Biochemist: What is the target, and what kind of site does it offer?

Structural biologist: It is an Actinomycetota protein containing an Activator of Hsp90 ATPase homologue 1/2-like C-terminal domain. The site is mostly strands and loops, rich in glutamate. All structures and binding outcomes here come from a prediction model, and none from an assay.

Biochemist: The target sequence is: MTRSVELDAAPAAVWDALTEDALLGEWLADEVELEAEPGGEIVCRYADGEERRGEVELVEEAERLAWSWWRGDDAGPSRVELVLDPVAEGTRLTVIETQSPVLETGALRATGPLLIAGAHGTDWGPPLARLRAAVRLVLA

The starting antibody Fv, numbered sequentially along each chain, is: VH: EVKLLESGGGLVKPGGSLKLSCTASGIPLKKHGMSWVRQIPEKRLEWVASIRYSSDIDYPDSVAGRFTISRDNVRNILYLQMSSLRSEDTALYYCARGPAFTYWGQGTLVTVSS VL: DIVMTQAAFSNPVTLGTSASISCRSTKSINDNNFNAYFYWYLQKPGQSPQLLIYQITRRYSGVPNRFSSSGSGTDFTLRISRVEAEDVGVYYCAQRFEFPWTFGGGTKLEIK

Co-folded model of the target and the binder:
């Protein structure tokens, strides 16, 4: 899954909304804990009691952030990559979420090009709408 | 402009105790996992303690029960309390940021000798 | 414990030529689907270690692209194209796949 939005803020300001726990809590989940370091932890908690836990893959300040996460009972993790591109009047944020095979003894069973459209992926529409609204409020 | 500065090293007799500090600036310690890594000069590096972002703590068997990692998030200081020190604990002790050790301090020397 | 093995010295290299540094582990350090727990560090003379490579192949911020890294399982290689004088130092591999986290013994890169 790939989705883009244009945000009315410079990449540095958008970066804060992607890496500061309080700002992440405005759009990504109800509570977010993020160690923005390679190998750092990410934990997202939702009002319905759902929790997603994961690990940060890469951190390229104001350019890219990537992590993988699990929903606890699903077949395998997904990888989320956030890419920031400066544009004339702000930032284009691209979200890429990719399903991945399980690493354990079942890795061969879970590998390959089997992509289930919309399965186990995040619906990025609502969170990105919240992010866009939050960014506009900061600019105002 | 992250800066990690270790202190508290020195000479101590076998069986003694010593408390190391790592003062951080340019980052809030509460936002990062932190580790202690030691090095015998011109020899291998050895991981000796970690406190994760989640506050989970881990040690290798070589120091478990003798060393305690802790942090003061208000003062932005990481600590290593060392007890029952042995001659093999003689090393330069670094603090390091994050699980990948993305930033290292200068180190503080601990010498355990009679 | 996973033992990480490196030769203590690389072959001396001429400035501008390529160097390779090998690391072997006593246990397979398999990738998970997205995360690999293998690292390279450089310690220049008189300095603290610095991260060069994480996740087997990824260069850390500020590391020149003449550094590259590859490997899987038990065998890993750091390559330095066009060696410069500032590349002199000791290169350490490390694993965070299982506790205790361990480092290789270090490989000293020398210039002819």
């Amino acid at each position: 899954m790939t989705r883009s939005v244009e945000l009315d803020a410079a990449p540095a300001a958008v970066w804060d909304a992607l890496t500061e726990d309080a700002l992440l809590g405005e759009w990504l989940a109800d509570e977010v804990e993020l160690e923005a370091e390679p190998g750092g932890e990410i934990v997202c908690r939702y009002a319905d009691g759902e929790e997603r836990r994961g690990e940060v893959e890469l951190v390229e300040e104001a350019e890219r952030l990537a992590w993988s996460w699990w929903r606890g009972d699903d077949a395998g993790p997904s990888r989320v990559e956030l890419v920031l591109d400066p544009v004339a009047e702000g930032t284009r944020l691209t979200v890429i979420e990719t399903q991945s095979p399980v690493l354990e003894t079942g890795a061969l069973r879970a590998t390959g090009p089997l992509l289930i459209a919309g399965a186990h992926g995040t619906d990025w529409g609502p969170p990105l709408a919240r992010l866009r609204a939050a960014v506009r409020l900061v600019l105002a | 402009e992250v800066k990690l500065l270790e202190s508290g090293g020195g000479l101590v007799k076998p069986g003694g105790s010593l408390k190391l500090s790592c003062t951080a600036s340019g980052i809030p310690l509460k936002k990062h996992g932190m580790s202690w890594v030691r090095q015998i000069p011109e020899k291998r590096l050895e991981w000796v303690a970690s406190i994760r972002y989640s506050s989970d703590i881990d040690y290798p068997d070589s120091v478990a029960g003798r060393f305690t990692i802790s942090r003061d998030n208000v003062r932005n200081i990481l600590y290593l309390q060392m007890s029952s020190l042995r001659s093999e604990d003689t090393a330069l002790y670094y603090c390091a940021r994050g699980p990948a050790f993305t930033y290292w301090g200068q180190g503080t020397l601990v010498t355990v000798s009679s | 414990d996973i033992v990480m093995t490196q030769a203590a010295f690389s072959n001396p290299v001429t400035l501008g030529t390529s160097a390779s540094i090998s690391c072997r582990s006593t246990k397979s350090i398999n990738d998970n689907n997205f995360n690999a727990y293998f690292y390279w560090y450089l310690q220049k003379p008189g300095q603290s270690p610095q991260l060069l490579i994480y996740q087997i192949t990824r260069r850390y911020s500020g590391v020149p692209n003449r550094f590259s890294s590859s490997g899987s399982g038990t065998d890993f290689t750091l390559r330095i194209s066009r060696v410069e004088a500032e590349d002199v130092g000791v290169y350490y591999c490390a694993q965070r796949f299982e506790f205790p986290w361990t480092f290789g013994g270090g490989t000293k890169l020398e210039i002819k």

The first trial changes light-chain F to L at position 99. What happens?

Structural biologist: Predicted binding is essentially unchanged. Neither side chain at this CDR-L3 position keeps steady contact with the target, which may be why, although a few contacts elsewhere drop away. The starting design remains the running best.

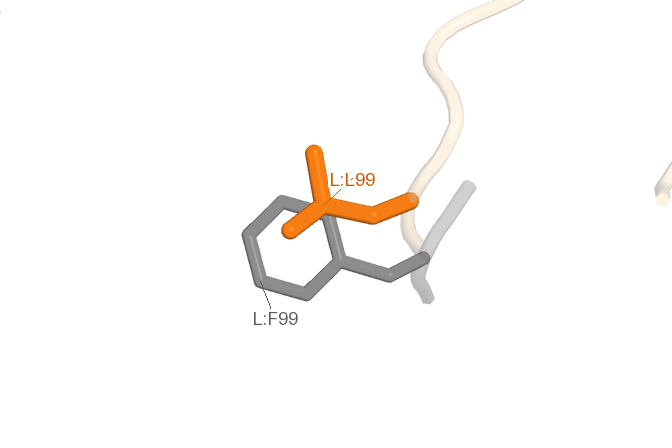
Light-chain F to L at position 99, with the old side chain gray and the new one orange; target residues, blue in close-ups, are too distant to appear. Here and below, any dashes link polar atoms that lie close in one sampled model; the text follows the consensus of the predictions, so the two can differ.

Biochemist: What about heavy-chain P to G at position 99?

Structural biologist: That is a predicted loss, so proline stays. In CDR-H3 it rests against target E35 and G39, whereas glycine only grazes target P38 and G39. The pose shifts, and heavy-chain H32 and R97 stop packing against target E37. Proline probably supplies both a contact surface and stiffness for the loop.

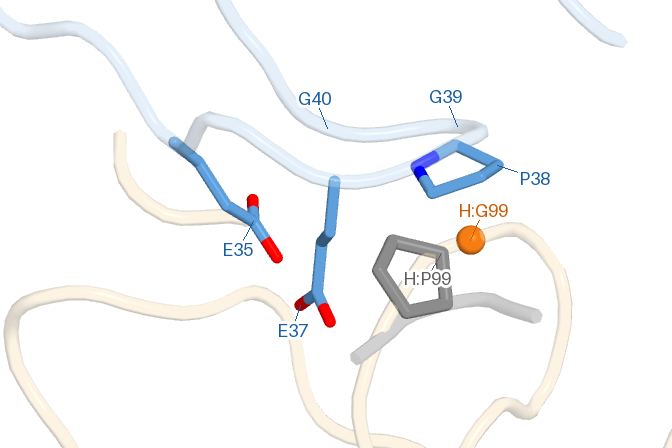
Heavy-chain P to G at position 99, with target E35, E37, P38, G39 and G40.

Biochemist: How does light-chain R to Y at position 58 fare?

Structural biologist: It is more likely to bind, by the model, and becomes the running best. The CDR-L2 arginine forms a salt bridge with target E57 and touches target L58, but lies near the like charges of target R64 and R79. Tyrosine hydrogen-bonds to that glutamate and packs against both E57 and L58 of the target. Light-chain Y54 also gains a hydrogen bond to the target V59 backbone. I infer that a neutral ring with a hydroxyl suits this patch of mixed charge.

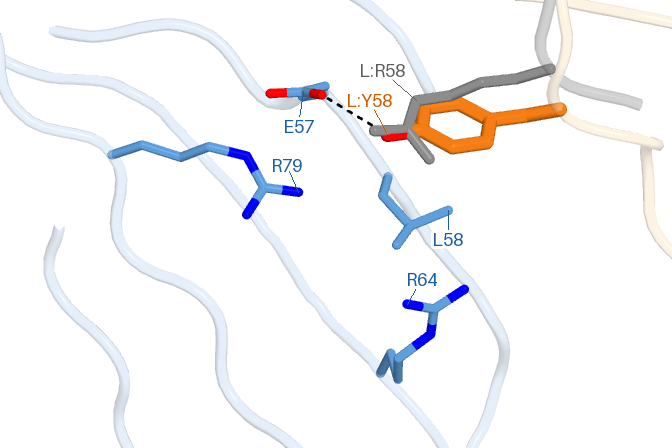
Light-chain R to Y at position 58, with target E57, L58, R64 and R79.

Biochemist: Next come heavy-chain A to P at position 100 and light-chain Y to L at position 58.

Structural biologist: Together they bring a large predicted loss, and neither is kept. The CDR-H3 alanine brushes target P38, while proline sits against target G39. Leucine still touches target E57, but gives up the hydrogen bond and the contact with target L58. The bonds from heavy-chain T102 to target E37 and light-chain Y54 to target V59 also vanish. Either change could be responsible.

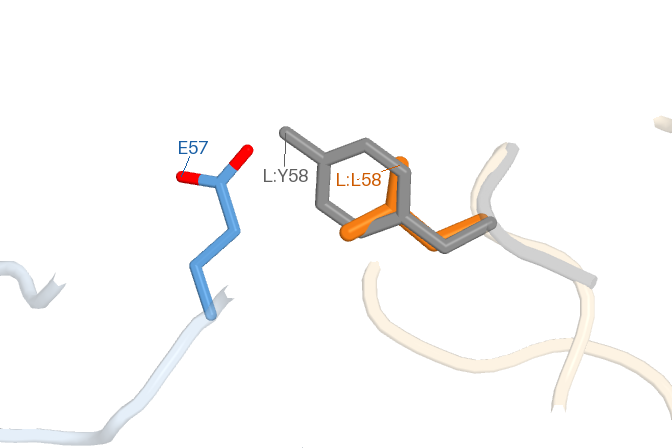
Light-chain Y to L at position 58 beside target E57, with the old binder laid onto the new pose.

Biochemist: And heavy-chain T to E at position 102, with light-chain Y to H at position 54?

Structural biologist: The pair is much less likely to bind, by the model, and is dropped. No reliable pose emerges, so I can only reason from the old contacts. The CDR-H3 threonine hydrogen-bonds to target E37, which a glutamate might repel. The framework tyrosine lies against target P38 and L58 and bonds to the target V59 backbone, which the shorter histidine may not reach. Their effects cannot be separated.

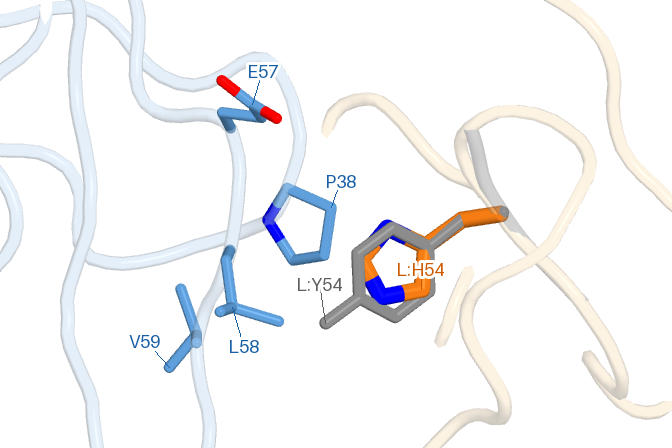
Light-chain Y to H at position 54, laid onto the earlier pose, with target P38, E57, L58 and V59.

Biochemist: What does heavy-chain S to T at position 54 do?

Structural biologist: The prediction hardly moves, and serine stays. In CDR-H2 it hydrogen-bonds to target E41 through both backbone and side chain. Threonine keeps the side-chain bond and trades the other for packing against the same glutamate, apparently an even exchange.

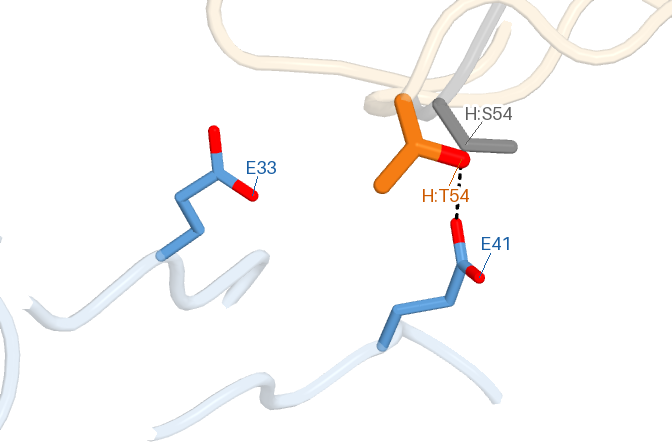
Heavy-chain S to T at position 54, with target E33 and E41.

Biochemist: Now heavy-chain R to Y at position 52, plus light-chain N to Y at position 33?

Structural biologist: This is a predicted loss, and the running best stands. Both residues at the CDR-H2 position only skim target E41. In CDR-L1, tyrosine replaces asparagine's hydrogen bond to target S100 with packing against target P77 and V102. Heavy-chain H32 and T102 lose their bonds to target E37, though light-chain Y60 gains one. The lost polar contacts may matter, but neither change is isolated.

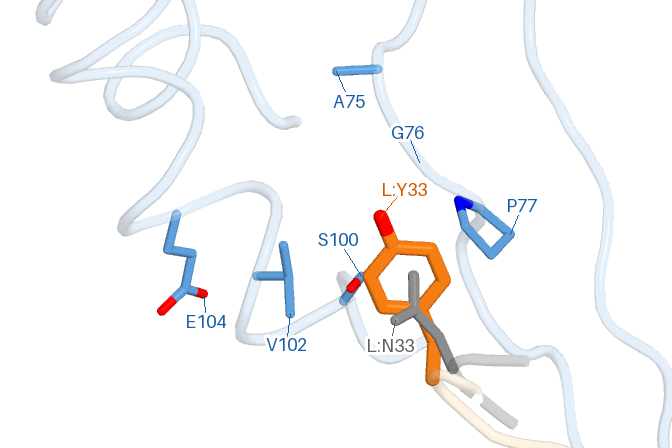
Light-chain N to Y at position 33, with target A75, G76, P77, S100, V102 and E104.

Biochemist: What about heavy-chain A to K at position 100, alone?

Structural biologist: The predicted loss is large, so alanine remains. The model cannot place the complex with confidence. A positive charge might seem suited to an acidic site, but alanine sits just beside target P38, and I suspect there is too little room for lysine.

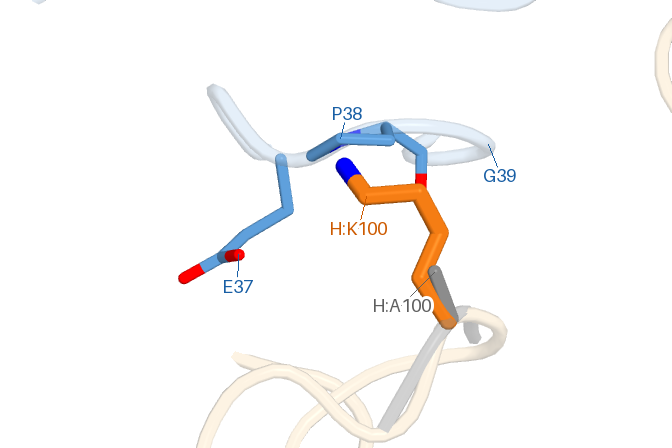
Heavy-chain A to K at position 100, laid onto the earlier pose, with target E37, P38 and G39.

Biochemist: And heavy-chain A to D at position 100, with light-chain Y to F at position 58?

Structural biologist: By the model, that design is far less likely to bind, and it is set aside. It has no dependable pose. Phenylalanine lacks the hydroxyl that bonds to target E57, and aspartate brings bulk and negative charge to the acidic loop around target P38. All three replacements for this alanine accompany large losses, consistent with a tight space, though only lysine is tried alone.

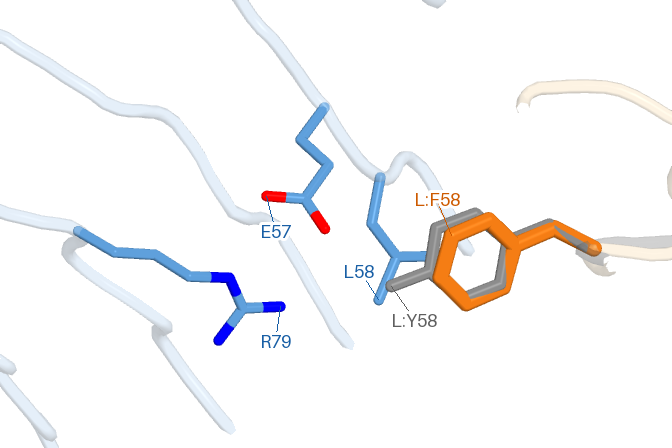
Light-chain Y to F at position 58, laid onto the earlier pose, with target E57, L58 and R79.

Biochemist: How about heavy-chain Y to R at position 53?

Structural biologist: It comes out about level in the prediction and is not adopted. The CDR-H2 tyrosine hydrogen-bonds to target D21 and lies across target E33, L34, E35 and E41. Arginine makes a salt bridge with target D21 but packs only against target E33. The pose shifts, giving salt bridges from heavy-chain R52 to target E55 and heavy-chain D56 to target R53. Heavy-chain K31 loses its bridge to target D21, and heavy-chain H32 its bond to target E37. These exchanges seem to cancel.

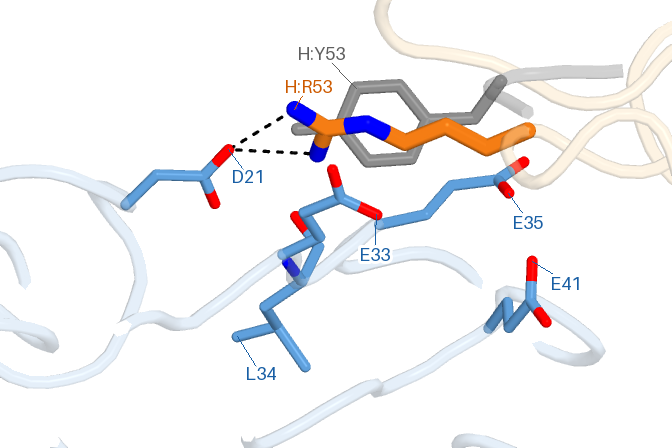
Heavy-chain Y to R at position 53, with target D21, E33, L34, E35 and E41.

Biochemist: What follows from heavy-chain S to N at position 54 and G to Q at position 98?

Structural biologist: A large predicted loss, with no trustworthy pose, so both are discarded. Asparagine might disturb serine's bonds to target E41. The CDR-H3 glycine just brushes target E35, and glutamine could crowd it or reshape the loop. Both explanations are conjecture.

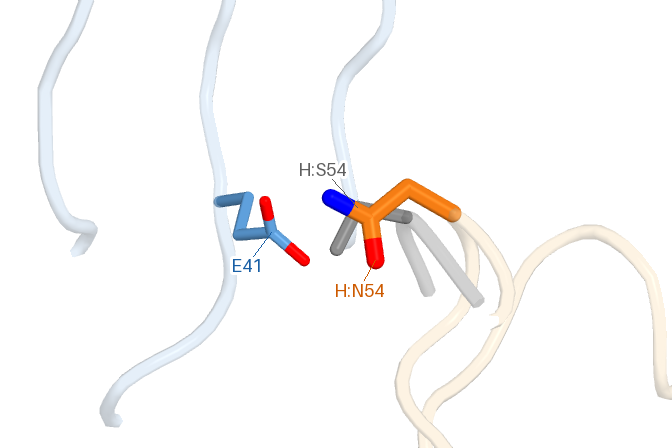
Heavy-chain S to N at position 54, laid onto the earlier pose, with target E41.

Biochemist: And heavy-chain G to S at position 33, together with heavy-chain Y to R at position 53?

Structural biologist: This is a predicted gain, and both enter the running best. In CDR-H1, serine keeps glycine's backbone hydrogen bond to target E35 and adds one from its hydroxyl. Arginine replaces tyrosine's bond to target D21 with a salt bridge and also bonds to the target L34 backbone. Heavy-chain P99 gains contact with target G40, while heavy-chain K31 lets go of target D21 and heavy-chain S54 loses its bonds to target E41. Since arginine alone makes little difference, serine probably contributes, by itself or in partnership with it.

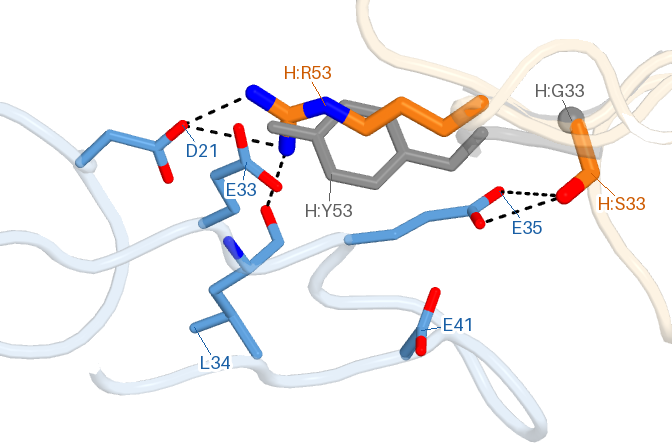
Heavy-chain G to S at position 33 and Y to R at position 53, with target D21, E33, L34, E35 and E41.

Biochemist: What about light-chain I to V at position 29 and E to D at position 98?

Structural biologist: The model makes this design more likely to bind, and it becomes the running best. Each change shortens a side chain, in CDR-L1 and CDR-L3 respectively. Neither position steadily touches the target before or after, so the contacts do not explain the gain.

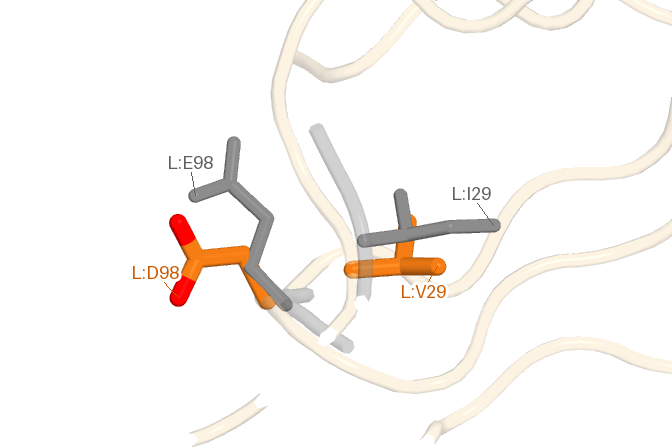
Light-chain I to V at position 29 and E to D at position 98, with no target residue near enough to draw.

Biochemist: How does light-chain F to L at position 34 do?

Structural biologist: It is less likely to bind, by the model, so phenylalanine stays. The CDR-L1 ring lies against target S68, P77, S78, R79 and S100, whereas leucine touches only target L103. Neighboring light-chain N33 also loses its hold on target P77 and S100. The broad, flat ring seems to seat this loop.

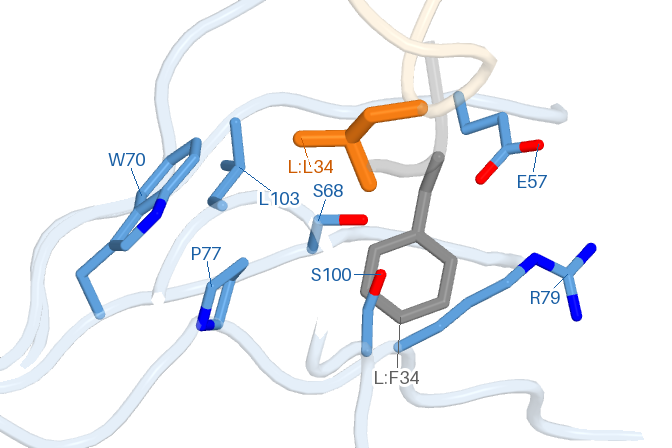
Light-chain F to L at position 34, with target E57, S68, W70, P77, R79, S100 and L103.

Biochemist: And light-chain F to M at position 34?

Structural biologist: That is also a predicted loss and is not kept. Methionine retains target S68, P77 and R79 but misses target S78 and S100, and light-chain N33 again loses its hydrogen bond. Both replacements are hydrophobic, which suggests that the ring's shape matters too.

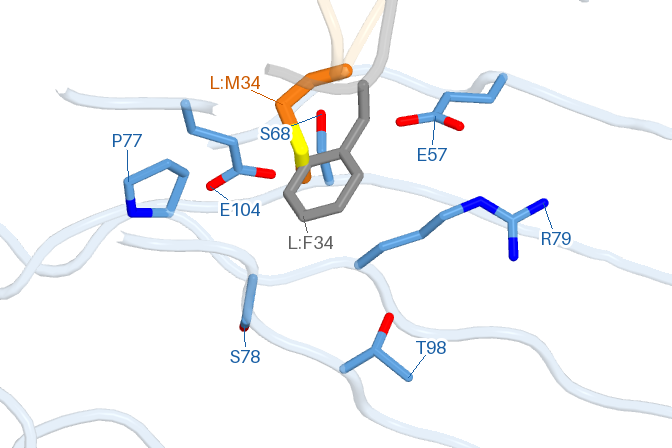
Light-chain F to M at position 34, with target E57, S68, P77, S78, R79, T98 and E104.

Biochemist: Which design is best overall?

Structural biologist: The one with heavy-chain S33 and R53 and light-chain V29, Y58 and D98. By the model it is far more likely to bind than the start, and its interface is confidently predicted. Its sequence is: VH: EVKLLESGGGLVKPGGSLKLSCTASGIPLKKHSMSWVRQIPEKRLEWVASIRRSSDIDYPDSVAGRFTISRDNVRNILYLQMSSLRSEDTALYYCARGPAFTYWGQGTLVTVSS VL: DIVMTQAAFSNPVTLGTSASISCRSTKSVNDNNFNAYFYWYLQKPGQSPQLLIYQITYRYSGVPNRFSSSGSGTDFTLRISRVEAEDVGVYYCAQRFDFPWTFGGGTKLEIK

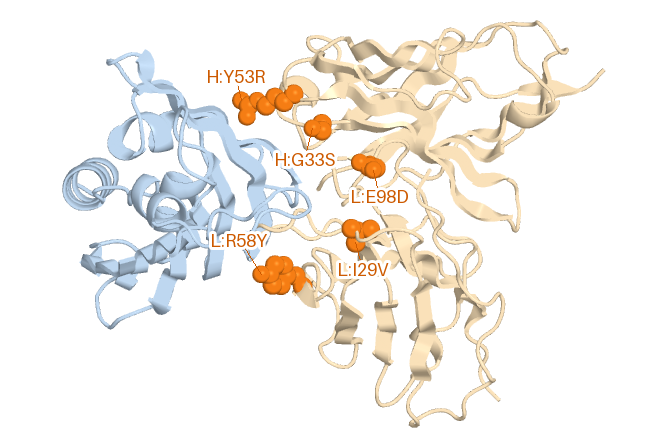
The final complex, with the target pale blue, the binder pale orange and the changed side chains as orange spheres.

Biochemist: So what does this target want from a binder?

Structural biologist: The predictions favor hydrogen-bond donors and well-placed positive charges facing its acidic residues. Heavy-chain S33 meets target E35, paired with heavy-chain R53 at target D21, while heavy-chain H32, R97 and T102 surround target E37. Against the target loop from P38 to G40, they favor compact heavy-chain residues, proline at 99 and alanine at 100.

On the light chain, they favor aromatic rings: Y58 at target E57 and L58, Y54 along target P38, L58 and V59, and F34 across the patch around target P77, with N33 beside it bonding to target S100. Light-chain Y37 also bonds to target E55.

They argue against glycine at heavy-chain 99, a long side chain at heavy-chain 100, arginine at light-chain 58 near the target's own arginines, and leucine or methionine at light-chain 34. Acidic residues near target E37 also look risky, though that evidence comes only from paired changes.